How do you grip a surface crowded with acidic side chains and exposed backbone, with only small hydrophobic patches between them? That is the problem at this site on a bacterial DUF2283 domain-containing protein, since polar groups that lose their water need new partners. The binder is an antibody Fv. All structures and outcomes below are in silico predictions from a model of the interface, not measurements.

Target: MKITVDKETDTLYFRLDENKIVESEEVRPGVIFDYDENDAVIGVEFLNVSSRTTKEDLSNMQFESA

Starting Fv: VH: EVQLVQSGAEVKKPGESLKISCKGSGYTFTNYRIGWVRQMPGKGLEWMGIIIPLNSYTRYSPSFQGQVTISADKSITTAYLQWSSLKASDTAMYYCARYDPGVVLPYEHWGQGTLVTVSS VL: DIVMTQTPLSSPVTLGQPASISCRSSQSLEDFLGINRLYWLQQRPGQPPRLLIYEASNRASGVPDRFSGSGAGTDFTLKISRVEAEDVGVYYCMQNAESPTTFGGGTKVEIK

Here is the predicted structure of the unmutated complex.
Amino acid sequence: MKITVDKETDTLYFRLDENKIVESEEVRPGVIFDYDENDAVIGVEFLNVSSRTTKEDLSNMQFESA
Amino acid sequence: EVQLVQSGAEVKKPGESLKISCKGSGYTFTNYRIGWVRQMPGKGLEWMGIIIPLNSYTRYSPSFQGQVTISADKSITTAYLQWSSLKASDTAMYYCARYDPGVVLPYEHWGQGTLVTVSS
Amino acid sequence: DIVMTQTPLSSPVTLGQPASISCRSSQSLEDFLGINRLYWLQQRPGQPPRLLIYEASNRASGVPDRFSGSGAGTDFTLKISRVEAEDVGVYYCMQNAESPTTFGGGTKVEIK
Repeated sequence: MKITVDKETDTLYFRLDENKIVESEEVRPGVIFDYDENDAVIGVEFLNVSSRTTKEDLSNMQFESA
Repeated sequence: EVQLVQSGAEVKKPGESLKISCKGSGYTFTNYRIGWVRQMPGKGLEWMGIIIPLNSYTRYSPSFQGQVTISADKSITTAYLQWSSLKASDTAMYYCARYDPGVVLPYEHWGQGTLVTVSS
Repeated sequence: DIVMTQTPLSSPVTLGQPASISCRSSQSLEDFLGINRLYWLQQRPGQPPRLLIYEASNRASGVPDRFSGSGAGTDFTLKISRVEAEDVGVYYCMQNAESPTTFGGGTKVEIK
């Protein structure tokens, strides 16, 4: 899984695998799902990230595995 | 083959409106972003802004905010740059370029450019 | 805005000799993941810009290995190990570490 913060477009992107994206859909305002050829979600994009969280919180991402 | 084909050169007078186009082909248009870059005669490059054609989400450079409008029509795989009232200082070459959000590979593919000349 | 300063402004080079172009930024281009958001573009006469180097040191597809990028933080270098006639043009550094994206002023490479 790859996580990207793009300052040019103010987006946070989670890429779940490296399969080719064949379709994209905005499932809610500012939330885009990317799909592979098997209709599996392989990417999630959050737009307007600076309006959703602070710069400090964005720089302090925590990963917990149960 | 990925291609970005821009509309032809324009000769305009100050105060006229203009809309130039950038048509993408050879890829799924809505999966990528389109940026616009200005190059004034004999000068360097200036980033104007970027659009996500899927939902028309746009970001502008502060220098161009309110000066131009970036838009897209995903049904014909085309992005646009437009002015409501041109100034002589808008004389420049304008490029569109494709941005790949999935691998953060900015501007690997460029259009051929559209020369805009604004003179009285 | 991040100011990008390129030197030299003009680099006349004998064919087959190396060229070196410097780019300095007004603040660090390293993002919170440790990636330097610095890019090099080539613009041949009468042509659109072409991406040469991404993230400071990686060659874009189809770019010959005589082009190399190095540097980190605020100081970056593009090197051409042996300049060929087709390398004539203007080279720009570009950053997308902070909005807005900004470019250096350009370095003209020409054959003397």

Numbering is sequential along each chain, and binder residues are marked VH or VL. Each mutant is built on the current lead, initially the starting Fv, and compared with it.

## Mutant 1: VH 57

The substitution is Y to E at position 57 in CDR-H2. The tyrosine lies against target T9, L47 and N48, hydrogen-bonding to N48 and the T9 backbone. Predicted binding is about the same, so the lead stays. The glutamate cannot be placed reliably, leaving this tolerance unexplained.

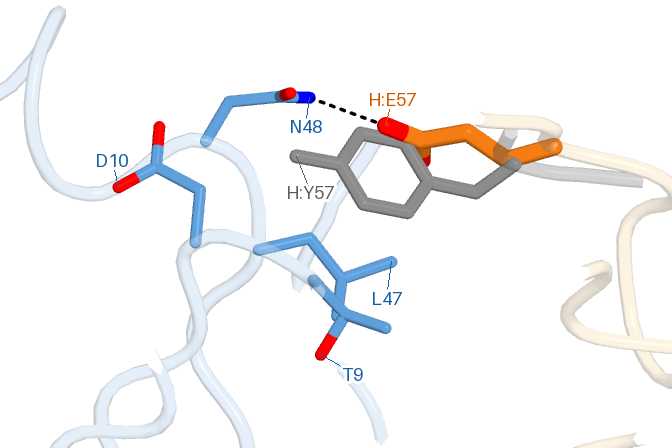
VH Y to E at position 57 near target T9, D10, L47 and N48, with the old side chain gray, the new one orange and target residues blue. Only one of the repeated predictions is pictured each time, with dashes for its possible hydrogen bonds; the discussion ignores those that don't recur across predictions.

## Mutant 2: VH 52 and 104

This mutant pairs I to F at position 52 with V to Q at position 104. VH I52 rests on target L47, while VH V104 in CDR-H3 grazes target T4. The predicted effect is neutral, and neither is kept. Both new residues have uncertain placements, so their contacts cannot be read.

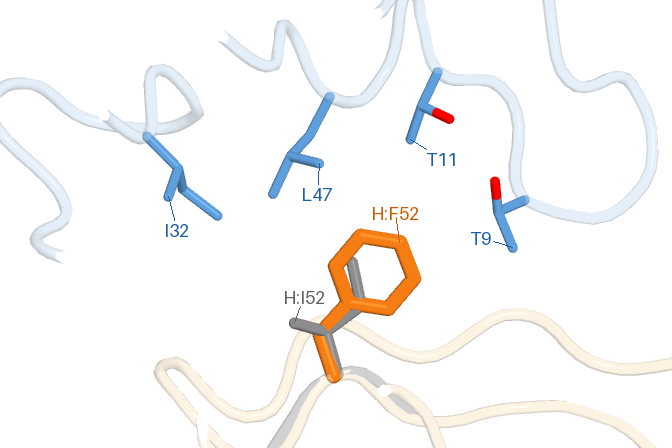
VH I to F at position 52, with target T9, T11, I32 and L47.

## Mutant 3: VH 104

V to N at position 104 alters only the residue that grazes target T4. The modelled interface is no better or worse, and valine stays. The asparagine's placement is unclear, but this position probably contributes little.

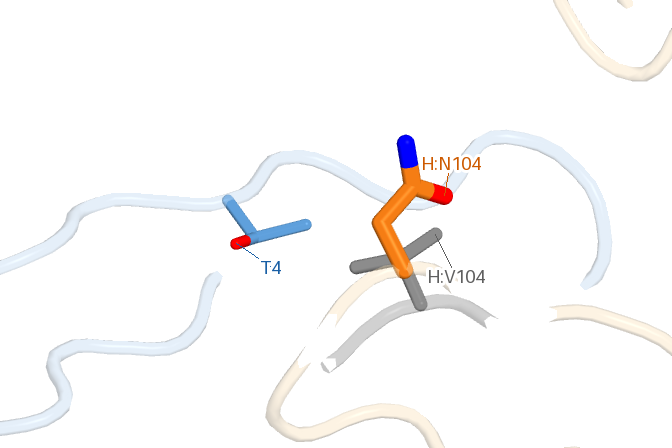
VH V to N at position 104, with target T4.

## Mutant 4: VH 53

P to T at position 53 replaces a CDR-H2 proline with no consistent target contact. Expected binding hardly changes, so proline remains. Threonine finds no partner either, and VH Y57 loses its contacts with target T9 at no apparent cost.

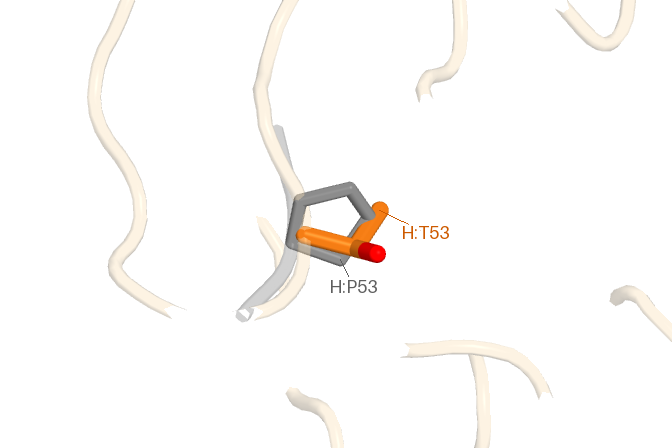
VH P to T at position 53, with no target residue close enough to show.

## Mutant 5: VL 33

In CDR-L1, L to N at position 33 replaces a leucine that only brushes target I3. This is predicted to stabilize the complex, and the mutant becomes the current lead. The asparagine hydrogen-bonds to the target I3 backbone, and VL F32 now leans on that residue too. A small amide likely suits exposed strand backbone better than a hydrocarbon, which cannot satisfy its polar groups.

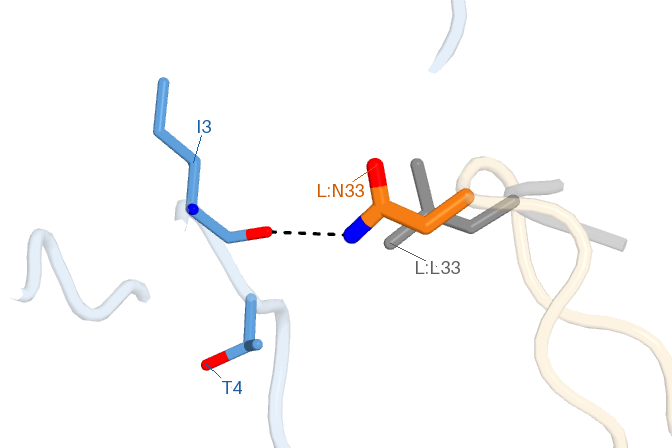
VL L to N at position 33, with target I3 and T4.

## Mutant 6: VH 30

Next is T to D at position 30 in CDR-H1, where threonine makes marginal contact with target S24. The modelled interface improves, and the substitution is carried forward. The aspartate has no lasting target contact itself. However, VH T28 now packs against target V22 and hydrogen-bonds to its backbone, while VH N31 loses a hydrogen bond to target S24. The benefit may therefore be indirect, through how the loop sits.

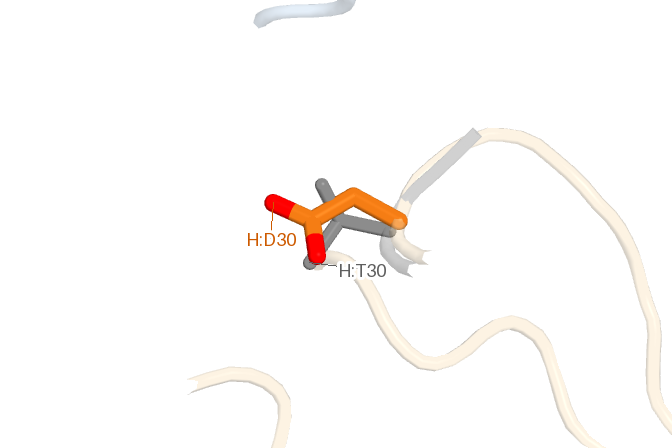
VH T to D at position 30, with no target residue within drawing range.

## Mutant 7: VL 101

T to I at position 101 changes a CDR-L3 threonine that hydrogen-bonds to target E8. The mutant is expected to be a weaker binder and is dropped. Isoleucine still touches E8 but has no hydroxyl, which probably leaves the carboxylate short of a partner.

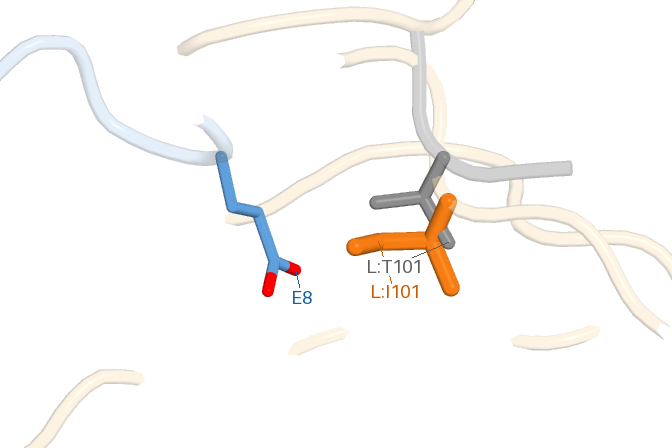
VL T to I at position 101, with target E8.

## Mutant 8: VH 29 and 99

F to K at position 29 comes with Y to R at position 99. VH F29 has no regular target contact, while VH Y99 in CDR-H3 hydrogen-bonds to target D6 and lies against D6 and E8. The pair is predicted to bind far more tightly and becomes the current lead.

VH R99 forms salt bridges with both acids, a natural fit for a positively charged guanidinium. VH K29 makes a backbone-to-backbone hydrogen bond with target S24, so its role may be loop geometry more than charge. VH N31 gains a hydrogen bond from its backbone to target S24, another to E45, and packing against I32, while VH Y57 loses its hydrogen bond to target N48. This mutant alone cannot divide the credit between the substitutions.

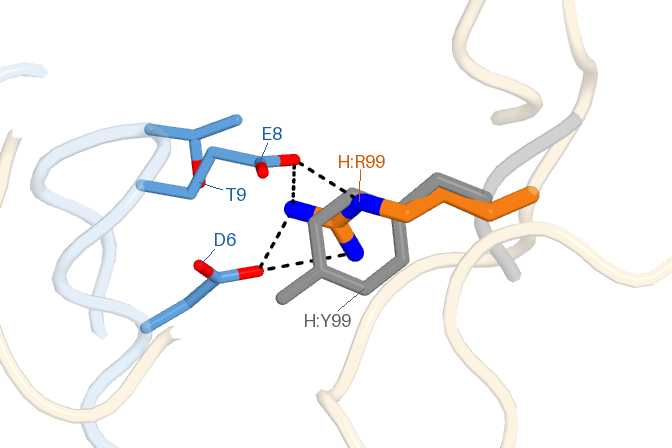
VH Y to R at position 99, with target D6, E8 and T9.

## Mutant 9: VH 29 and 53

K to F at position 29 is combined with P to T at position 53. The lysine's backbone bonds to target S24, whereas the proline has no stable contact. The predicted effect is negative, so the lead is unchanged.

Neither new residue engages the target. VH N31 loses its backbone bond to target S24 and its packing on I32, although it bonds to S24 another way, and VH I50 and I52 gain packing. Since the position 53 substitution is neutral alone, the reversion at 29 is the likelier cause, though that comparison uses an earlier background.

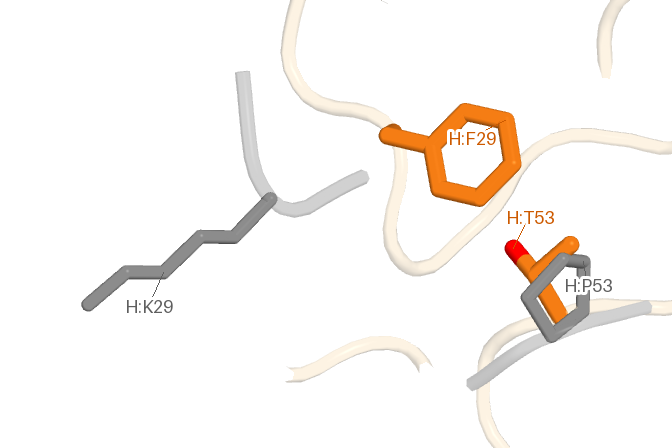
VH K to F at position 29 and P to T at position 53, with the old binder overlaid on the new pose and no target residue near enough to draw.

## Mutant 10: VH 30 and 31

The substitutions are D to L at position 30 and N to L at position 31. VH D30 skims target I21, E23 and S24, and VH N31 hydrogen-bonds to target S24 and E45 while touching I32. The modelled interface deteriorates, and both are discarded. VH L30 rests on target S24, but VH L31 disengages and VH K29 loses its backbone bond. Loss of this polar network is a plausible cause, though neither substitution is isolated.

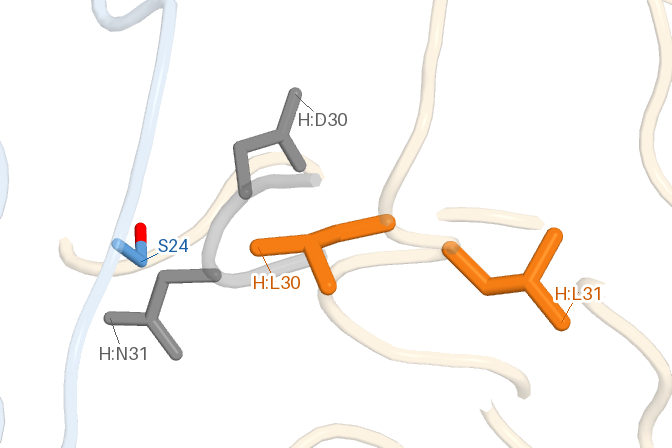
VH D to L at position 30 and N to L at position 31 near target S24, with the old binder overlaid on the new pose.

## Mutant 11: VH 54

L to N at position 54 replaces a CDR-H2 leucine nestled against target S24, E25 and I32. It is predicted to destabilize the complex greatly, so leucine stays. Asparagine hydrogen-bonds to the target S24 backbone but gives up the packing, and VH Y57 loses contact with target T11. Unlike VL L33, this leucine is well packed, and a hydrogen bond apparently cannot replace its nonpolar burial.

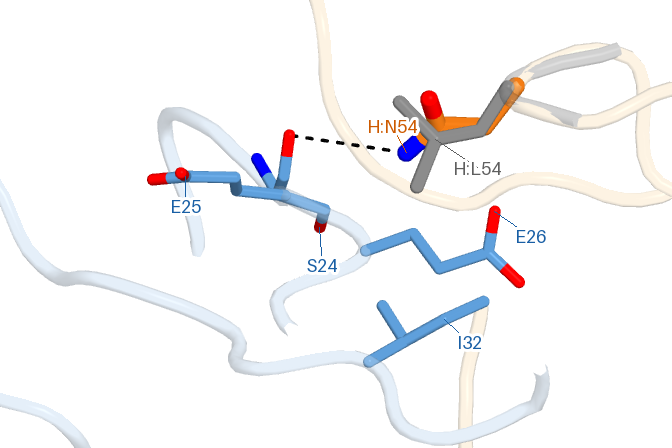
VH L to N at position 54, with target S24, E25, E26 and I32.

## Mutant 12: VH 57

Here the substitution is Y to Q at position 57. In the current lead, the tyrosine spans target T9, T11, L47 and N48, bonding to the T9 and N48 backbones. The mutant is predicted to bind more weakly and is set aside. Glutamine touches L47 and hydrogen-bonds to N48 but misses both threonines. Since glutamate is tolerated in the starting Fv, the ring's value may depend on the surrounding interface.

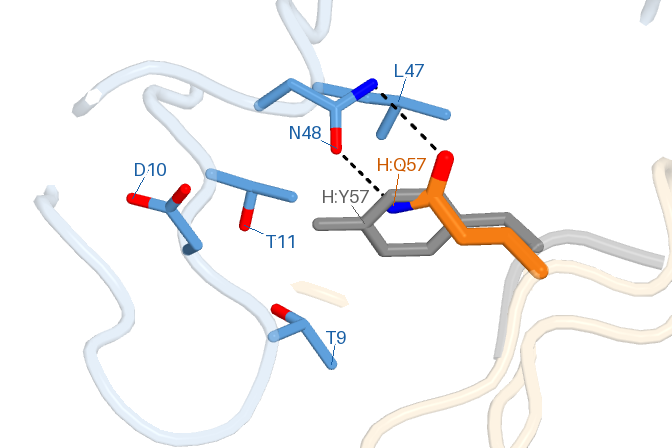
VH Y to Q at position 57, with target T9, D10, T11, L47 and N48.

## Mutant 13: VL 32

F to Y at position 32 adds a hydroxyl to a CDR-L1 ring that just reaches target S59. Predicted binding stays level, and the lead stands. Tyrosine contacts target V5, K7, L58 and S59, a reminder that extra contact need not bring a benefit.

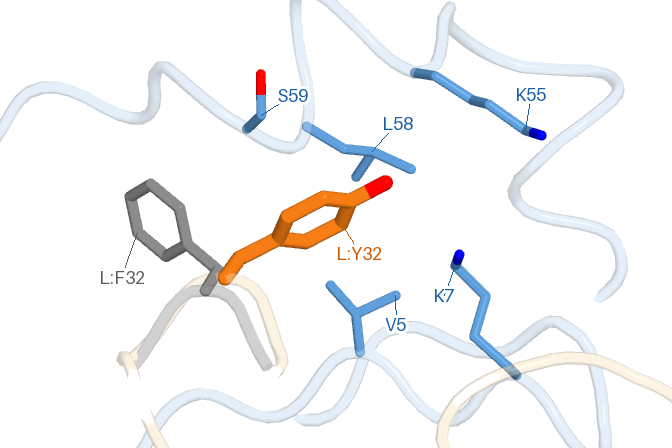
VL F to Y at position 32, with target V5, K7, K55, L58 and S59.

## Mutant 14: VL 99

S to M at position 99 lengthens a CDR-L3 residue in light contact with target K7. The complex is expected to be about as stable, so serine is retained. Methionine merely brushes target K7 and E8. VH R59 trades its salt bridge with target D10 for a hydrogen bond to the E8 backbone, changes that may cancel.

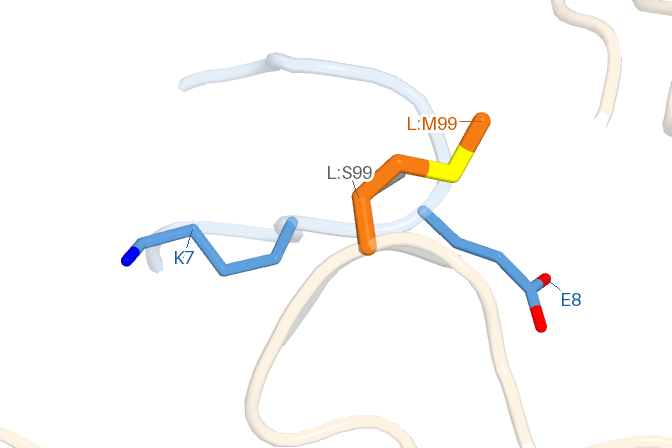
VL S to M at position 99, with target K7 and E8.

## Mutant 15: VL 32

F to T at position 32 puts a small polar side chain where the ring grazes target S59. There is no clear predicted effect, and phenylalanine stays. Threonine makes no persistent contact, while VH N31 picks up target D34. Together with the tyrosine result, this suggests a permissive position.

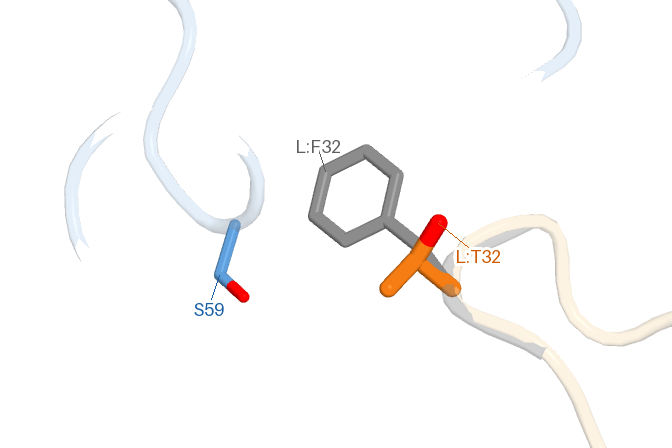
VL F to T at position 32, with target S59.

## Mutant 16: VH 30

D to Q at position 30 neutralizes the aspartate that skims target I21, E23 and S24. The modelled interface holds steady, and aspartate is kept. Glutamine lies against target I21 and V22, and VH R33 regains bonds to target D6 and T11. Negative charge therefore seems unnecessary here.

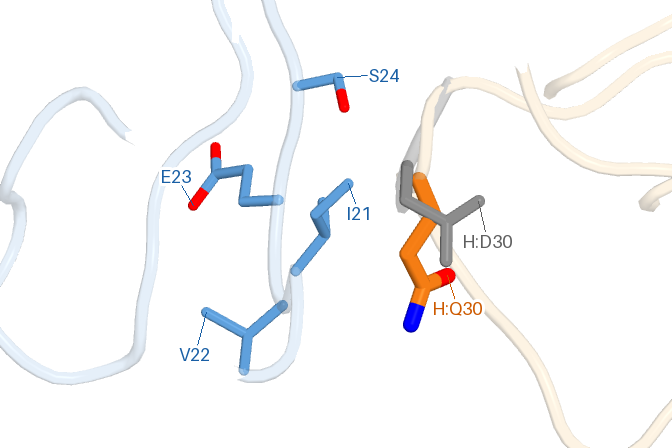
VH D to Q at position 30, with target I21, V22, E23 and S24.

## The resulting design

The best design is mutant 8, predicted to bind far more tightly than the start, with a confidently modelled interface. It carries VL L to N at position 33 and, in VH, F to K at position 29, T to D at position 30 and Y to R at position 99.

Final Fv: VH: EVQLVQSGAEVKKPGESLKISCKGSGYTKDNYRIGWVRQMPGKGLEWMGIIIPLNSYTRYSPSFQGQVTISADKSITTAYLQWSSLKASDTAMYYCARRDPGVVLPYEHWGQGTLVTVSS VL: DIVMTQTPLSSPVTLGQPASISCRSSQSLEDFNGINRLYWLQQRPGQPPRLLIYEASNRASGVPDRFSGSGAGTDFTLKISRVEAEDVGVYYCMQNAESPTTFGGGTKVEIK

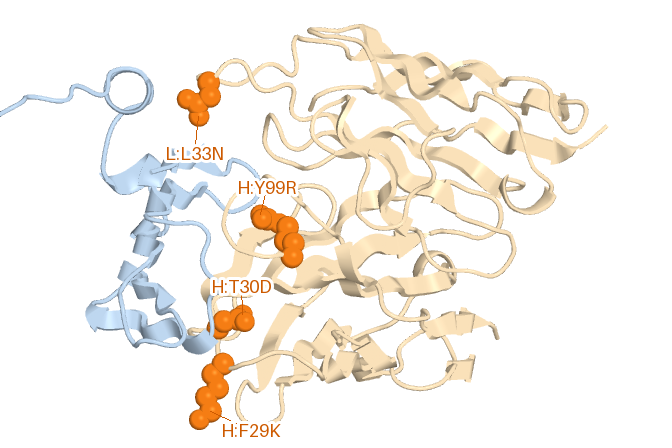
The whole final complex, with the target pale blue, the binder pale orange and side chains that differ from the start as orange spheres.

## What this target wants

The predictions favor positive charges and hydrogen-bond donors facing the target's acids: VH R99 at D6 and E8, VH R33 at E45, VH R59 at D10, and VL T101, VH W47 and VH Y107 around E8. They also favor partners for exposed backbone, with an amide at VL 33 for target I3 and a polar VH 28 to 31 stretch along target V22 to S24.

Nonpolar bulk is favored at VH L54, over target I32, and in the improved interface so is the ring of VH Y57. VL 32, VL 99 and VH 104 appear tolerant of the substitutions tried. The predictions argue against replacing hydrogen-bonding residues with hydrophobic ones beside the acids, disturbing the CDR-H1 backbone pairing and, above all, trading the packing of VH L54 for a small polar side chain.